The surface that the binder covered on its target, an anti-sigma factor antagonist from Actinoplanes, was built from loops and helices. The loops offered acidic side chains around a methionine and a phenylalanine, while the helices mixed charged residues with serines and a hydrophobic patch.

The target sequence was: MIELSAGPAGVTRVSVTGEIDMDSSDELAAALRDAAERAGTRTVVVDFAGVTFCDSSGIRVLDEAYALTARRRIALQLVRVQPQVRRVLEIVGMTALLTHA

The starting binder, an antibody Fv, was: VH: DVQLQESGPSLVKPSQTLSLTCSVTGDSIDLLDWSWIRKFPGNRLEYMGYVRTRGKTYYNPSLKSRISITRDTSKNQYYLDLNSVTTEDTATYYCANDLLIYWGQGTLVTVSA VL: DIVLTQSPATLSVTPGNSVSLSCRASQSVSHNLHWYQQKSHESPRLLIKFVDTLLSGIPSRFSGSGSGTDFTLSINSVETEDFGMYFCQQSKRFPVTFGGGTKLEIK

Predicted complex (target, then binder):
Amino acid sequence: MIELSAGPAGVTRVSVTGEIDMDSSDELAAALRDAAERAGTRTVVVDFAGVTFCDSSGIRVLDEAYALTARRRIALQLVRVQPQVRRVLEIVGMTALLTHA
Amino acid sequence: DVQLQESGPSLVKPSQTLSLTCSVTGDSIDLLDWSWIRKFPGNRLEYMGYVRTRGKTYYNPSLKSRISITRDTSKNQYYLDLNSVTTEDTATYYCANDLLIYWGQGTLVTVSA
Amino acid sequence: DIVLTQSPATLSVTPGNSVSLSCRASQSVSHNLHWYQQKSHESPRLLIKFVDTLLSGIPSRFSGSGSGTDFTLSINSVETEDFGMYFCQQSKRFPVTFGGGTKLEIK
Repeated sequence: MIELSAGPAGVTRVSVTGEIDMDSSDELAAALRDAAERAGTRTVVVDFAGVTFCDSSGIRVLDEAYALTARRRIALQLVRVQPQVRRVLEIVGMTALLTHA
Repeated sequence: DVQLQESGPSLVKPSQTLSLTCSVTGDSIDLLDWSWIRKFPGNRLEYMGYVRTRGKTYYNPSLKSRISITRDTSKNQYYLDLNSVTTEDTATYYCANDLLIYWGQGTLVTVSA
Repeated sequence: DIVLTQSPATLSVTPGNSVSLSCRASQSVSHNLHWYQQKSHESPRLLIKFVDTLLSGIPSRFSGSGSGTDFTLSINSVETEDFGMYFCQQSKRFPVTFGGGTKLEIK
């Protein structure tokens, strides 16, 4: 399940629950694109607290979204990432998504 | 650091099953999804399929009736079985994570009578 | 399946010169296009992901451009270690597919 909501001061929040795999990754890709394209968005915060599993399809979507948002000068952040998913992101070199200023 | 190594026979006879093993070191295979890719003579690469941590598999439709990918987490290994091989299955076979970042060195398998 | 067509098949170059390698997709892959290098007796090495993002450790003489169906890998001032095969790969649609490759060889 994926829900978008507006946050304060140019933040668009994307809440994700469940497993991210080939069957669900297109929905995640569309949600992240929609969040980045929402008028006034300066930061997309993706809440992964409910994500228990994320395969390569989901990782690929996150990586593409990071590239897209960087080109538009929009910050993309993952928050509340469960340890197993965080470890996968680290192994594949996507630690920029996990860093907060 | 994640490292992968293919092992198995270098020669298989037509109509037999080609069976390969990928041994993974540096992290648990439960953390990533794992794929098989092959490179034919003439440098054509073909993505064969992958297996998720929980055993769900996705196969290239061109191979769906012949291919099986399995894993054994206690050995930190995953496997390729390709049934009913012909000489056209002669290729270098690679294991890799599904994001295609970490690759094994490849193993040449020749299918010949 | 999405077909990726690379050209030229072989590119002969004197070290120090710059080259461009083409990859064309049979349908749009948006920015889901990646580049690999493979030298003799080695496995493929990911150079560039999502058209233009260099992986850590890849020399800055490599760059990528394009979108949709038409993509280019550029190598500024080719060095002797750059000779080998170059493949493009799309990740827009399963199964992922590769181009037929461009062989970069010494002139």

Numbering runs sequentially along each chain. Binder residues are always marked heavy or light, and all others belong to the target. Every structure and binding outcome here was computed, and none was measured. In each round, a script made substitutions in the working design, the best one up to that point.

In round 1, heavy Arg52→Phe with heavy Leu99→Val was predicted to reduce affinity relative to the starting design. The arginine, in CDR-H2, had formed salt bridges with target Glu19, Asp21 and Asp55, and the leucine, in CDR-H3, had rested against Ser56, Ile59, Arg60 and Val92. Phenylalanine carries no charge and valine has less reach, but the variant could not be placed reliably, so its contacts were unknown.

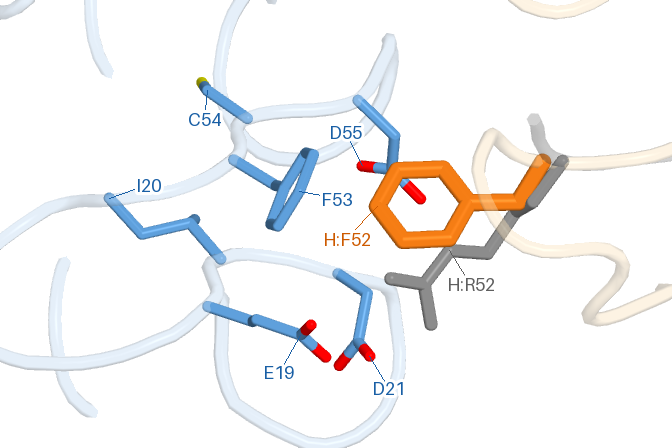
Heavy Arg52→Phe is shown with the old side chain in gray, the new one in orange, and target residues including Glu19, Asp21, Phe53 and Asp55 in blue. These views use one predicted model apiece and draw its polar contacts as dashes; the text follows the consensus of the predictions, so the two can differ.

Round 2 examined heavy Arg54→Lys with heavy Asn97→Gly, and the result was a loss in predicted binding. The CDR-H2 arginine had paired with target Glu19, whereas the CDR-H3 asparagine had no lasting contact. Lysine keeps the charge, and glycine can loosen a loop, but without a dependable model of the complex neither could be blamed.

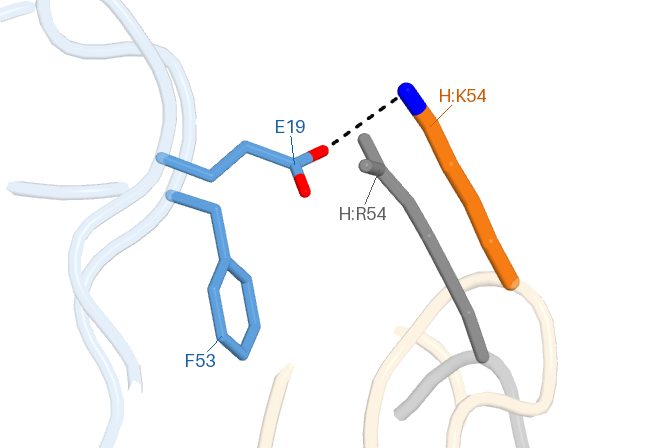
Heavy Arg54→Lys is shown beside target Glu19 and Phe53.

Round 3 brought heavy Arg52→Met and light Ser30→Gly, which tended to worsen modelled binding. Methionine removed the charge facing the target's acidic loops, and glycine replaced a CDR-L1 serine that had only grazed Glu64. How this variant sat on the target remained uncertain.

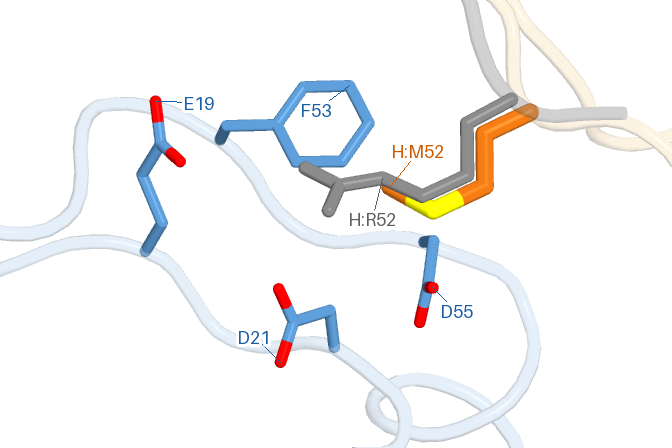
Heavy Arg52→Met is shown with target Glu19, Asp21, Phe53 and Asp55.

After heavy Leu99→Trp and heavy Ile101→Gln in round 4, the binder was expected to bind more loosely. Both original CDR-H3 side chains had touched target Val92. A bulky indole may have crowded the site, or a polar amide may have suited valine poorly, but no trustworthy structure emerged to settle it.

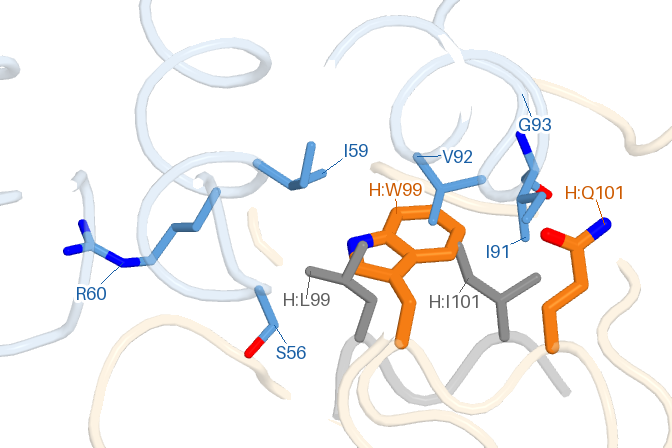
Heavy Leu99→Trp and heavy Ile101→Gln are shown near target Ser56, Ile59, Arg60, Ile91 and Val92.

With heavy Asp27→Asn and heavy Leu99→Asn in round 5, the computed association was stronger than in the working design. In CDR-H1, heavy Asn27 gave up the salt bridge to target Arg87 but stayed against Ile91. Heavy Asn99 left Arg60 and Val92, kept touching Ser56 and Ile59, and added a hydrogen bond to the Ser56 backbone. Satisfying that backbone group may have helped, though neither substitution was tested alone. Both were carried forward.

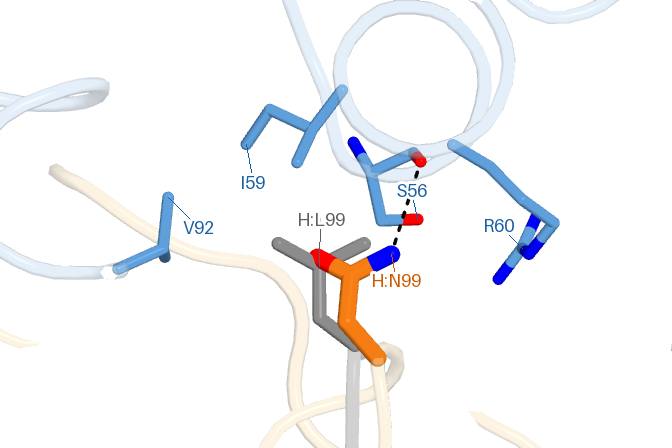
Heavy Leu99→Asn is shown with target Ser56, Ile59, Arg60 and Val92.

Round 6 modified the binder through heavy Asp33→Thr and light Phe50→Arg, and its predicted affinity fell. The CDR-H1 aspartate had hydrogen-bonded to target Ser56, despite lying near the like charge of Asp55. The CDR-L2 phenylalanine had lain across Asp63, Glu64 and Ala67, with a backbone hydrogen bond to Arg71. Disturbing either arrangement could have been costly, but the new geometry was unresolved.

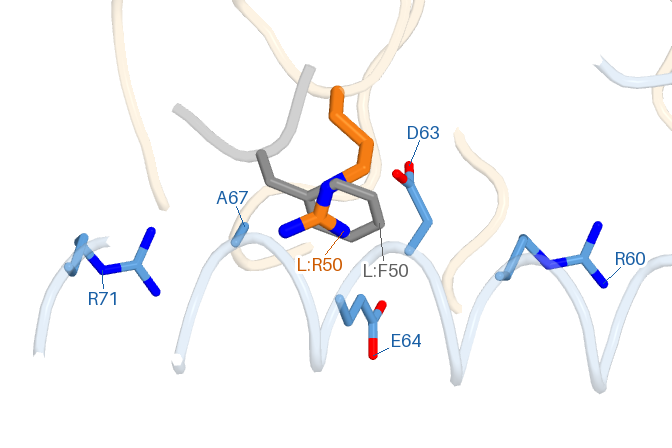
Light Phe50→Arg is shown with target Arg60, Asp63, Glu64, Ala67 and Arg71.

In round 7, light Phe50→Leu with light Ser91→Arg was predicted to roughly preserve affinity. Leucine still covered target Asp63 and Glu64 but lost Ala67 and Arg71. In CDR-L3, arginine pressed against Arg60, which serine had scarcely reached, bringing positive charges together. Heavy Arg54 and heavy Asn99 also shed contacts. The added packing may have offset these costs, and the working design was kept.

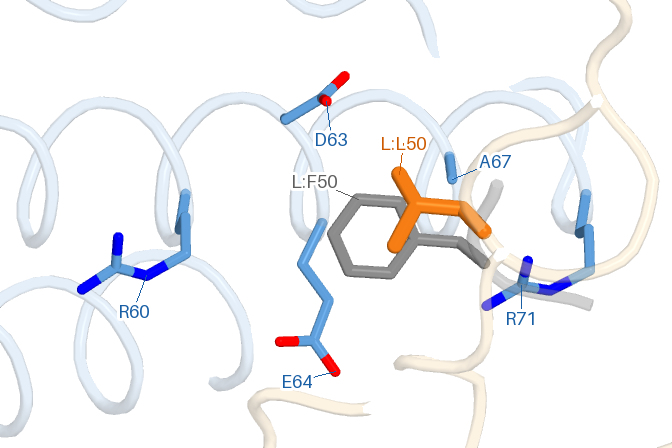
Light Phe50→Leu is shown against target Arg60, Asp63, Glu64, Ala67 and Arg71.

Round 8 tested heavy Leu31→Ile with light Ser91→Asn, and the result was a loss in computed binding. In CDR-H1, isoleucine kept the leucine's contacts with target Arg87 and Ile91 and added Val88, while the asparagine settled against Arg60. Heavy Asp98, however, lost its salt bridge to Arg60. Whether that caused the decline was unclear, but extra packing had not ensured a better design.

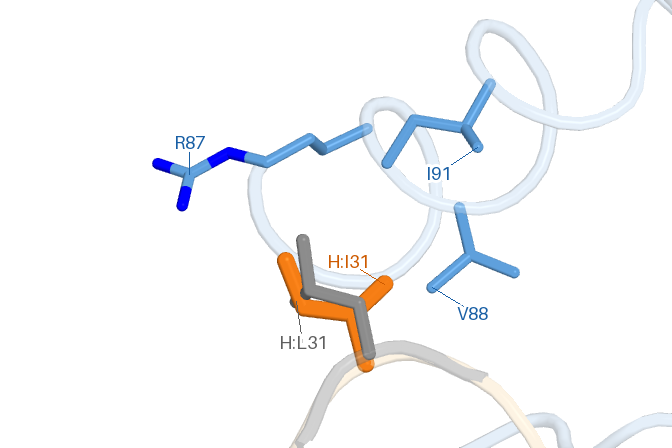
Heavy Leu31→Ile is shown with target Arg87, Val88 and Ile91.

Round 9 introduced heavy Ile101→Leu and light His31→Asn, which tended to weaken predicted binding. The isoleucine had by then only brushed target Val92, and the CDR-L1 histidine had leaned on Arg71. Asparagine offers an arginine less flat surface than a ring does, but the modelled complex was too uncertain to confirm that explanation.

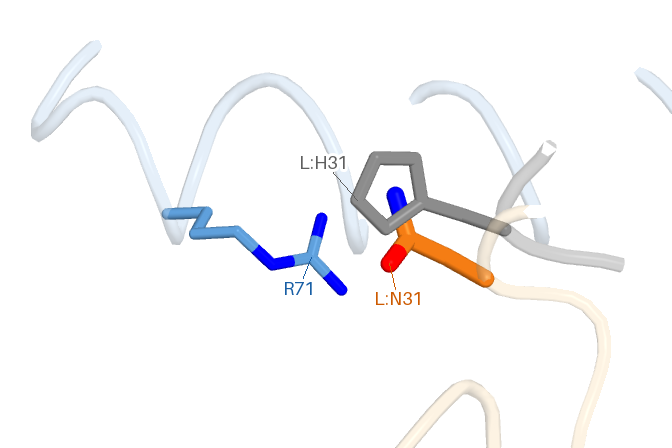
Light His31→Asn is shown beside target Arg71.

After heavy Leu32→Ile, heavy Arg54→Tyr and heavy Asp98→Gln in round 10, the binder was expected to bind far more loosely. The CDR-H1 leucine had touched target Ile91, the arginine had paired with Glu19, and the CDR-H3 aspartate had bonded to Ser56 and Arg60. Every heavy-chain CDR changed at once and no credible placement resulted, so the cause could not be assigned.

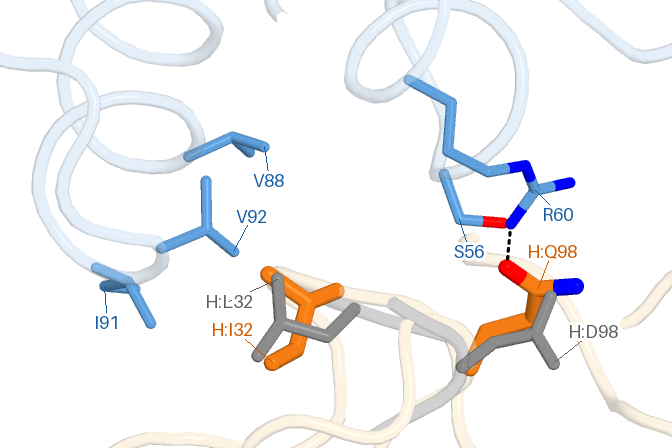
Heavy Asp98→Gln and heavy Leu32→Ile are shown with target Ser56, Arg60, Val88, Ile91 and Val92.

With heavy Arg54→Lys and heavy Asp98→Asn in round 11, modelled binding was stronger than in the working design. Lysine preserved the salt bridge to target Glu19 and the contact with Phe53. Asparagine kept the hydrogen bond to Ser56 but released Arg60, which suggested that this salt bridge was dispensable. Elsewhere, heavy Tyr50 met Met22 and heavy Arg52 packed against Asp55, perhaps reflecting a better-seated CDR-H2. Both substitutions were adopted, including the lysine that had been part of a losing pair in round 2.

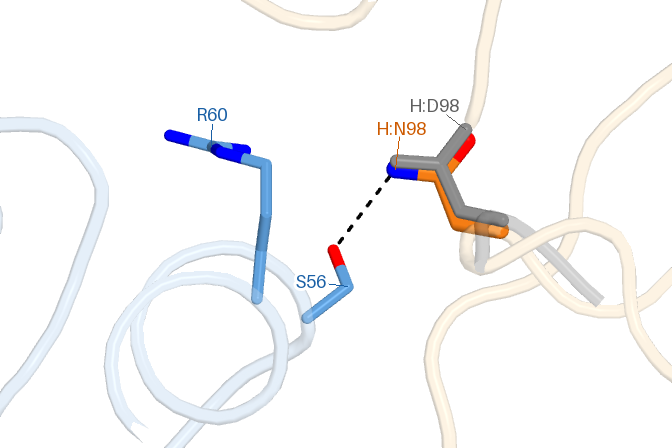
Heavy Asp98→Asn is shown with target Ser56 and Arg60.

Round 12 altered the binder through heavy Thr53→His and light Phe50→Gly, and its predicted affinity fell steeply. In CDR-H2, histidine touched target Phe53 as threonine had. Glycine, however, kept none of the phenylalanine's contacts along the helix from Arg60 to Arg71, and light Asp52 lost its salt bridge to Arg71. Uncovering that helix seemed the likelier cause, despite some new heavy-chain contacts.

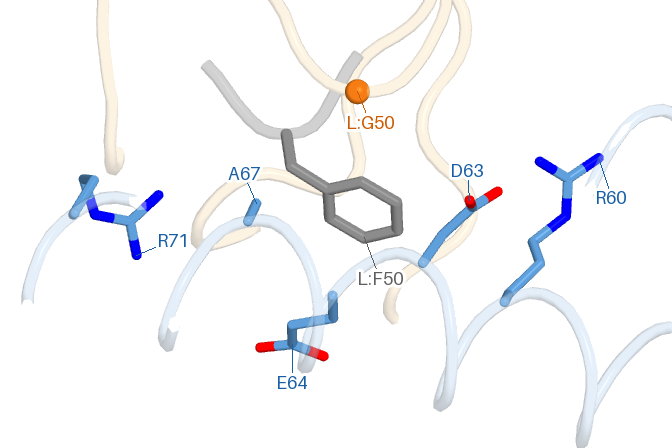
Light Phe50→Gly is shown with target Arg60, Asp63, Glu64, Ala67 and Arg71.

In round 13, heavy Thr53→Gln with heavy Asn99→His was predicted to lower affinity. Glutamine stayed on target Phe53 and added a hydrogen bond to the Cys54 backbone. Histidine still touched Ser56 and Ile59 but lacked the asparagine's bond to the Ser56 backbone. Heavy Leu31 also left Arg87, while heavy Asn98 gained a backbone hydrogen bond to Arg60. These trades did not clearly explain the decline.

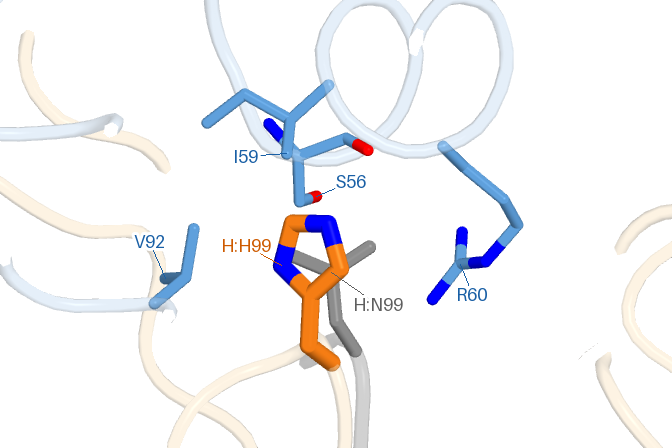
Heavy Asn99→His is shown near target Ser56, Ile59, Arg60 and Val92.

Round 14 examined heavy Asn27→Asp, heavy Arg52→Asn and light Asn32→Gly, and the result was a gain in predicted binding. Heavy Asp27 restored the original salt bridge to target Arg87. Heavy Asn52 gave up a salt bridge to Asp21, but remained against Phe53 and Asp55 and hydrogen-bonded to the latter, so a short neutral donor apparently suited this acidic loop. In CDR-L1, glycine dropped a hydrogen bond to Glu64. Heavy Ile101 regained Val92, while other contacts lapsed, including the bond from heavy Asn99 to the Ser56 backbone. All three substitutions entered the working design, with their separate contributions unknown.

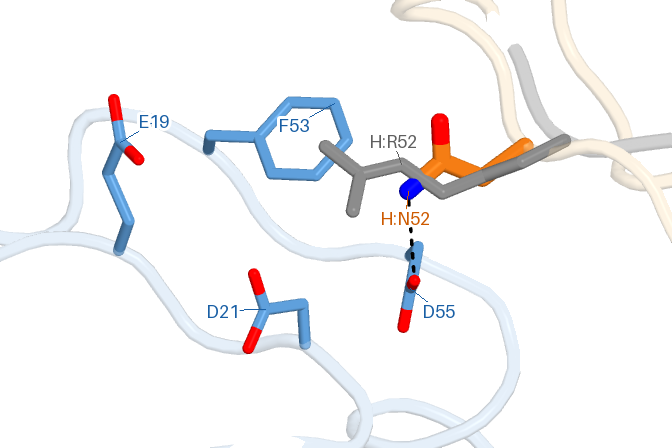
Heavy Arg52→Asn is shown with target Glu19, Asp21, Phe53 and Asp55.

Round 15 combined light His31→Phe, light Gly32→Asn and light Ser91→Asp, which tended to leave computed binding alone. One ring replaced another against target Arg71, asparagine recovered the hydrogen bond to Glu64, and aspartate made fuller contact with Arg60 without forming a salt bridge. The added contacts brought no evident net benefit, and the working design stood.

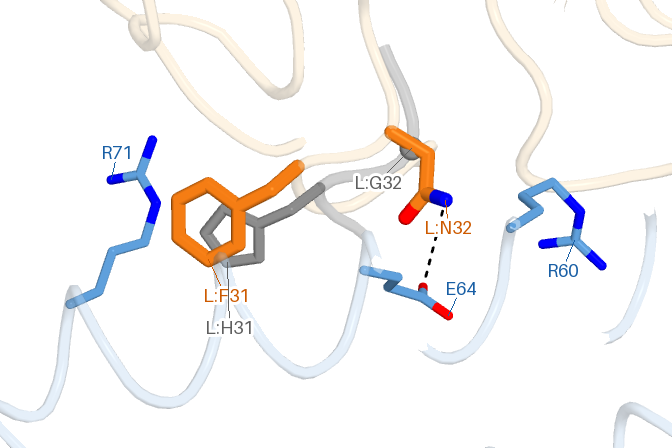
Light His31→Phe and light Gly32→Asn are shown with target Arg60, Glu64 and Arg71.

After heavy Asn52→Met and light His31→Phe in round 16, the binder was expected to hold the target much more loosely. Methionine still touched target Phe53 and Asp55 but lost the hydrogen bond. Heavy Lys56 parted from Asp23 and light Phe94 from Met22, although CDR-H3 regained contacts with Ser56. Light Phe31 stayed on Arg71, as it had in the neutral round 15, so suspicion fell mainly on placing a nonpolar methionine against a carboxylate.

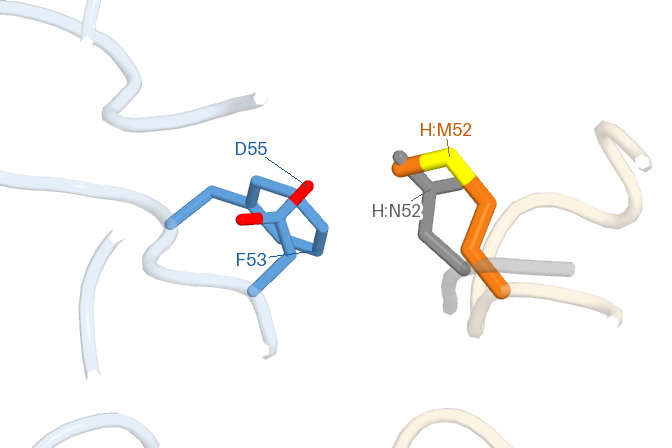
Heavy Asn52→Met is shown beside target Phe53 and Asp55.

With heavy Tyr50→Thr and light Asp52→Ser in round 17, the modelled association was far weaker than in the working design. In CDR-H2, threonine no longer reached target Met22, where the tyrosine had rested. In CDR-L2, serine reduced the salt bridge with Arg71 to a hydrogen bond. Light His31 also shifted from Arg71 to Leu68, and heavy Asn52 left Phe53. The missing ring, the missing charge or both could have been responsible.

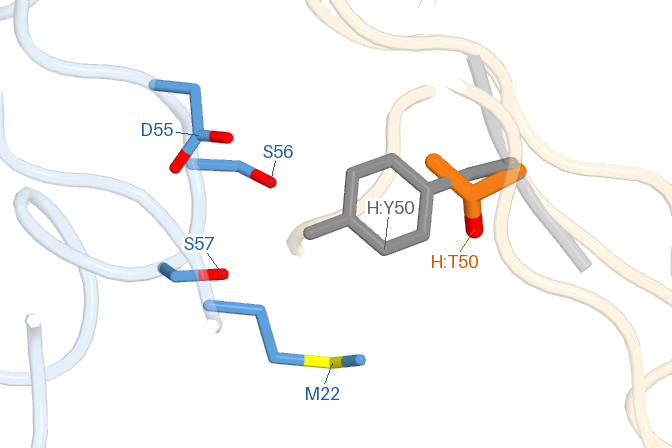
Heavy Tyr50→Thr is shown with target Met22, Asp55, Ser56 and Ser57.

The best design overall came from round 14 and was predicted to bind far better than the start, with a confidently modelled interface. It carried heavy Arg52→Asn, heavy Arg54→Lys, heavy Asp98→Asn, heavy Leu99→Asn and light Asn32→Gly, while heavy position 27 had returned to aspartate.

Its sequence was: VH: DVQLQESGPSLVKPSQTLSLTCSVTGDSIDLLDWSWIRKFPGNRLEYMGYVNTKGKTYYNPSLKSRISITRDTSKNQYYLDLNSVTTEDTATYYCANNNLIYWGQGTLVTVSA VL: DIVLTQSPATLSVTPGNSVSLSCRASQSVSHGLHWYQQKSHESPRLLIKFVDTLLSGIPSRFSGSGSGTDFTLSINSVETEDFGMYFCQQSKRFPVTFGGGTKLEIK

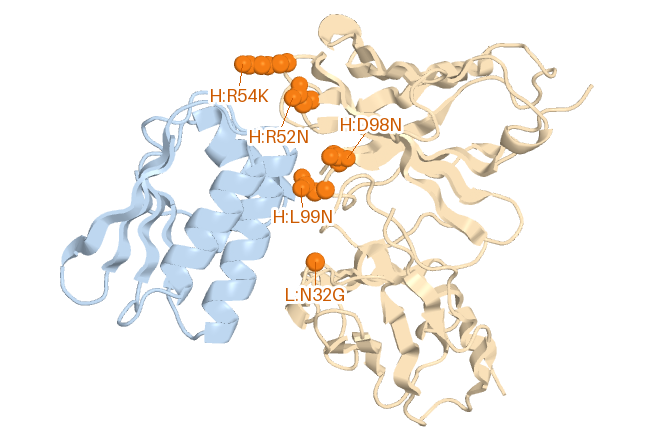
The whole final complex is shown with the target in pale blue, the binder in pale orange, and the side chains that differ from the start as orange spheres.

At the target's loops, the predictions favored designs that combined positive charges with aromatic rings. Heavy Lys54 and heavy Lys56 paired with Glu19 and Asp23, while heavy Tyr50, heavy Tyr58 and light Phe94 gathered around Met22. Near Asp55 and Ser56 they favored short polar side chains, with heavy Asn52, heavy Asp33 and heavy Asn98 supplying hydrogen bonds. Heavy Asn99 fitted that pattern too, although it ended without a steady contact.

On the helices, the favored design met target Arg87 with heavy Asp27, Arg71 with light Asp52, and Asp63 with the framework residue light Lys49. Heavy Leu32, heavy Ile101 and heavy Tyr102 covered the hydrophobic Ile91 and Val92, and heavy Leu31 lay against Gln84 and Arg87. Light His31 set a ring against Arg71, and light Phe50 spanned Asp63, Glu64 and Ala67, a position where leucine also appeared tolerable.

The predictions went against variants with nonpolar residues at heavy position 52, rings or valine at heavy position 99, larger residues at heavy position 53, or glycine or arginine at light position 50. They also went against removing the ring of heavy Tyr50 together with the charge of light Asp52. Because every substitution arrived with others, each of these preferences remained an inference.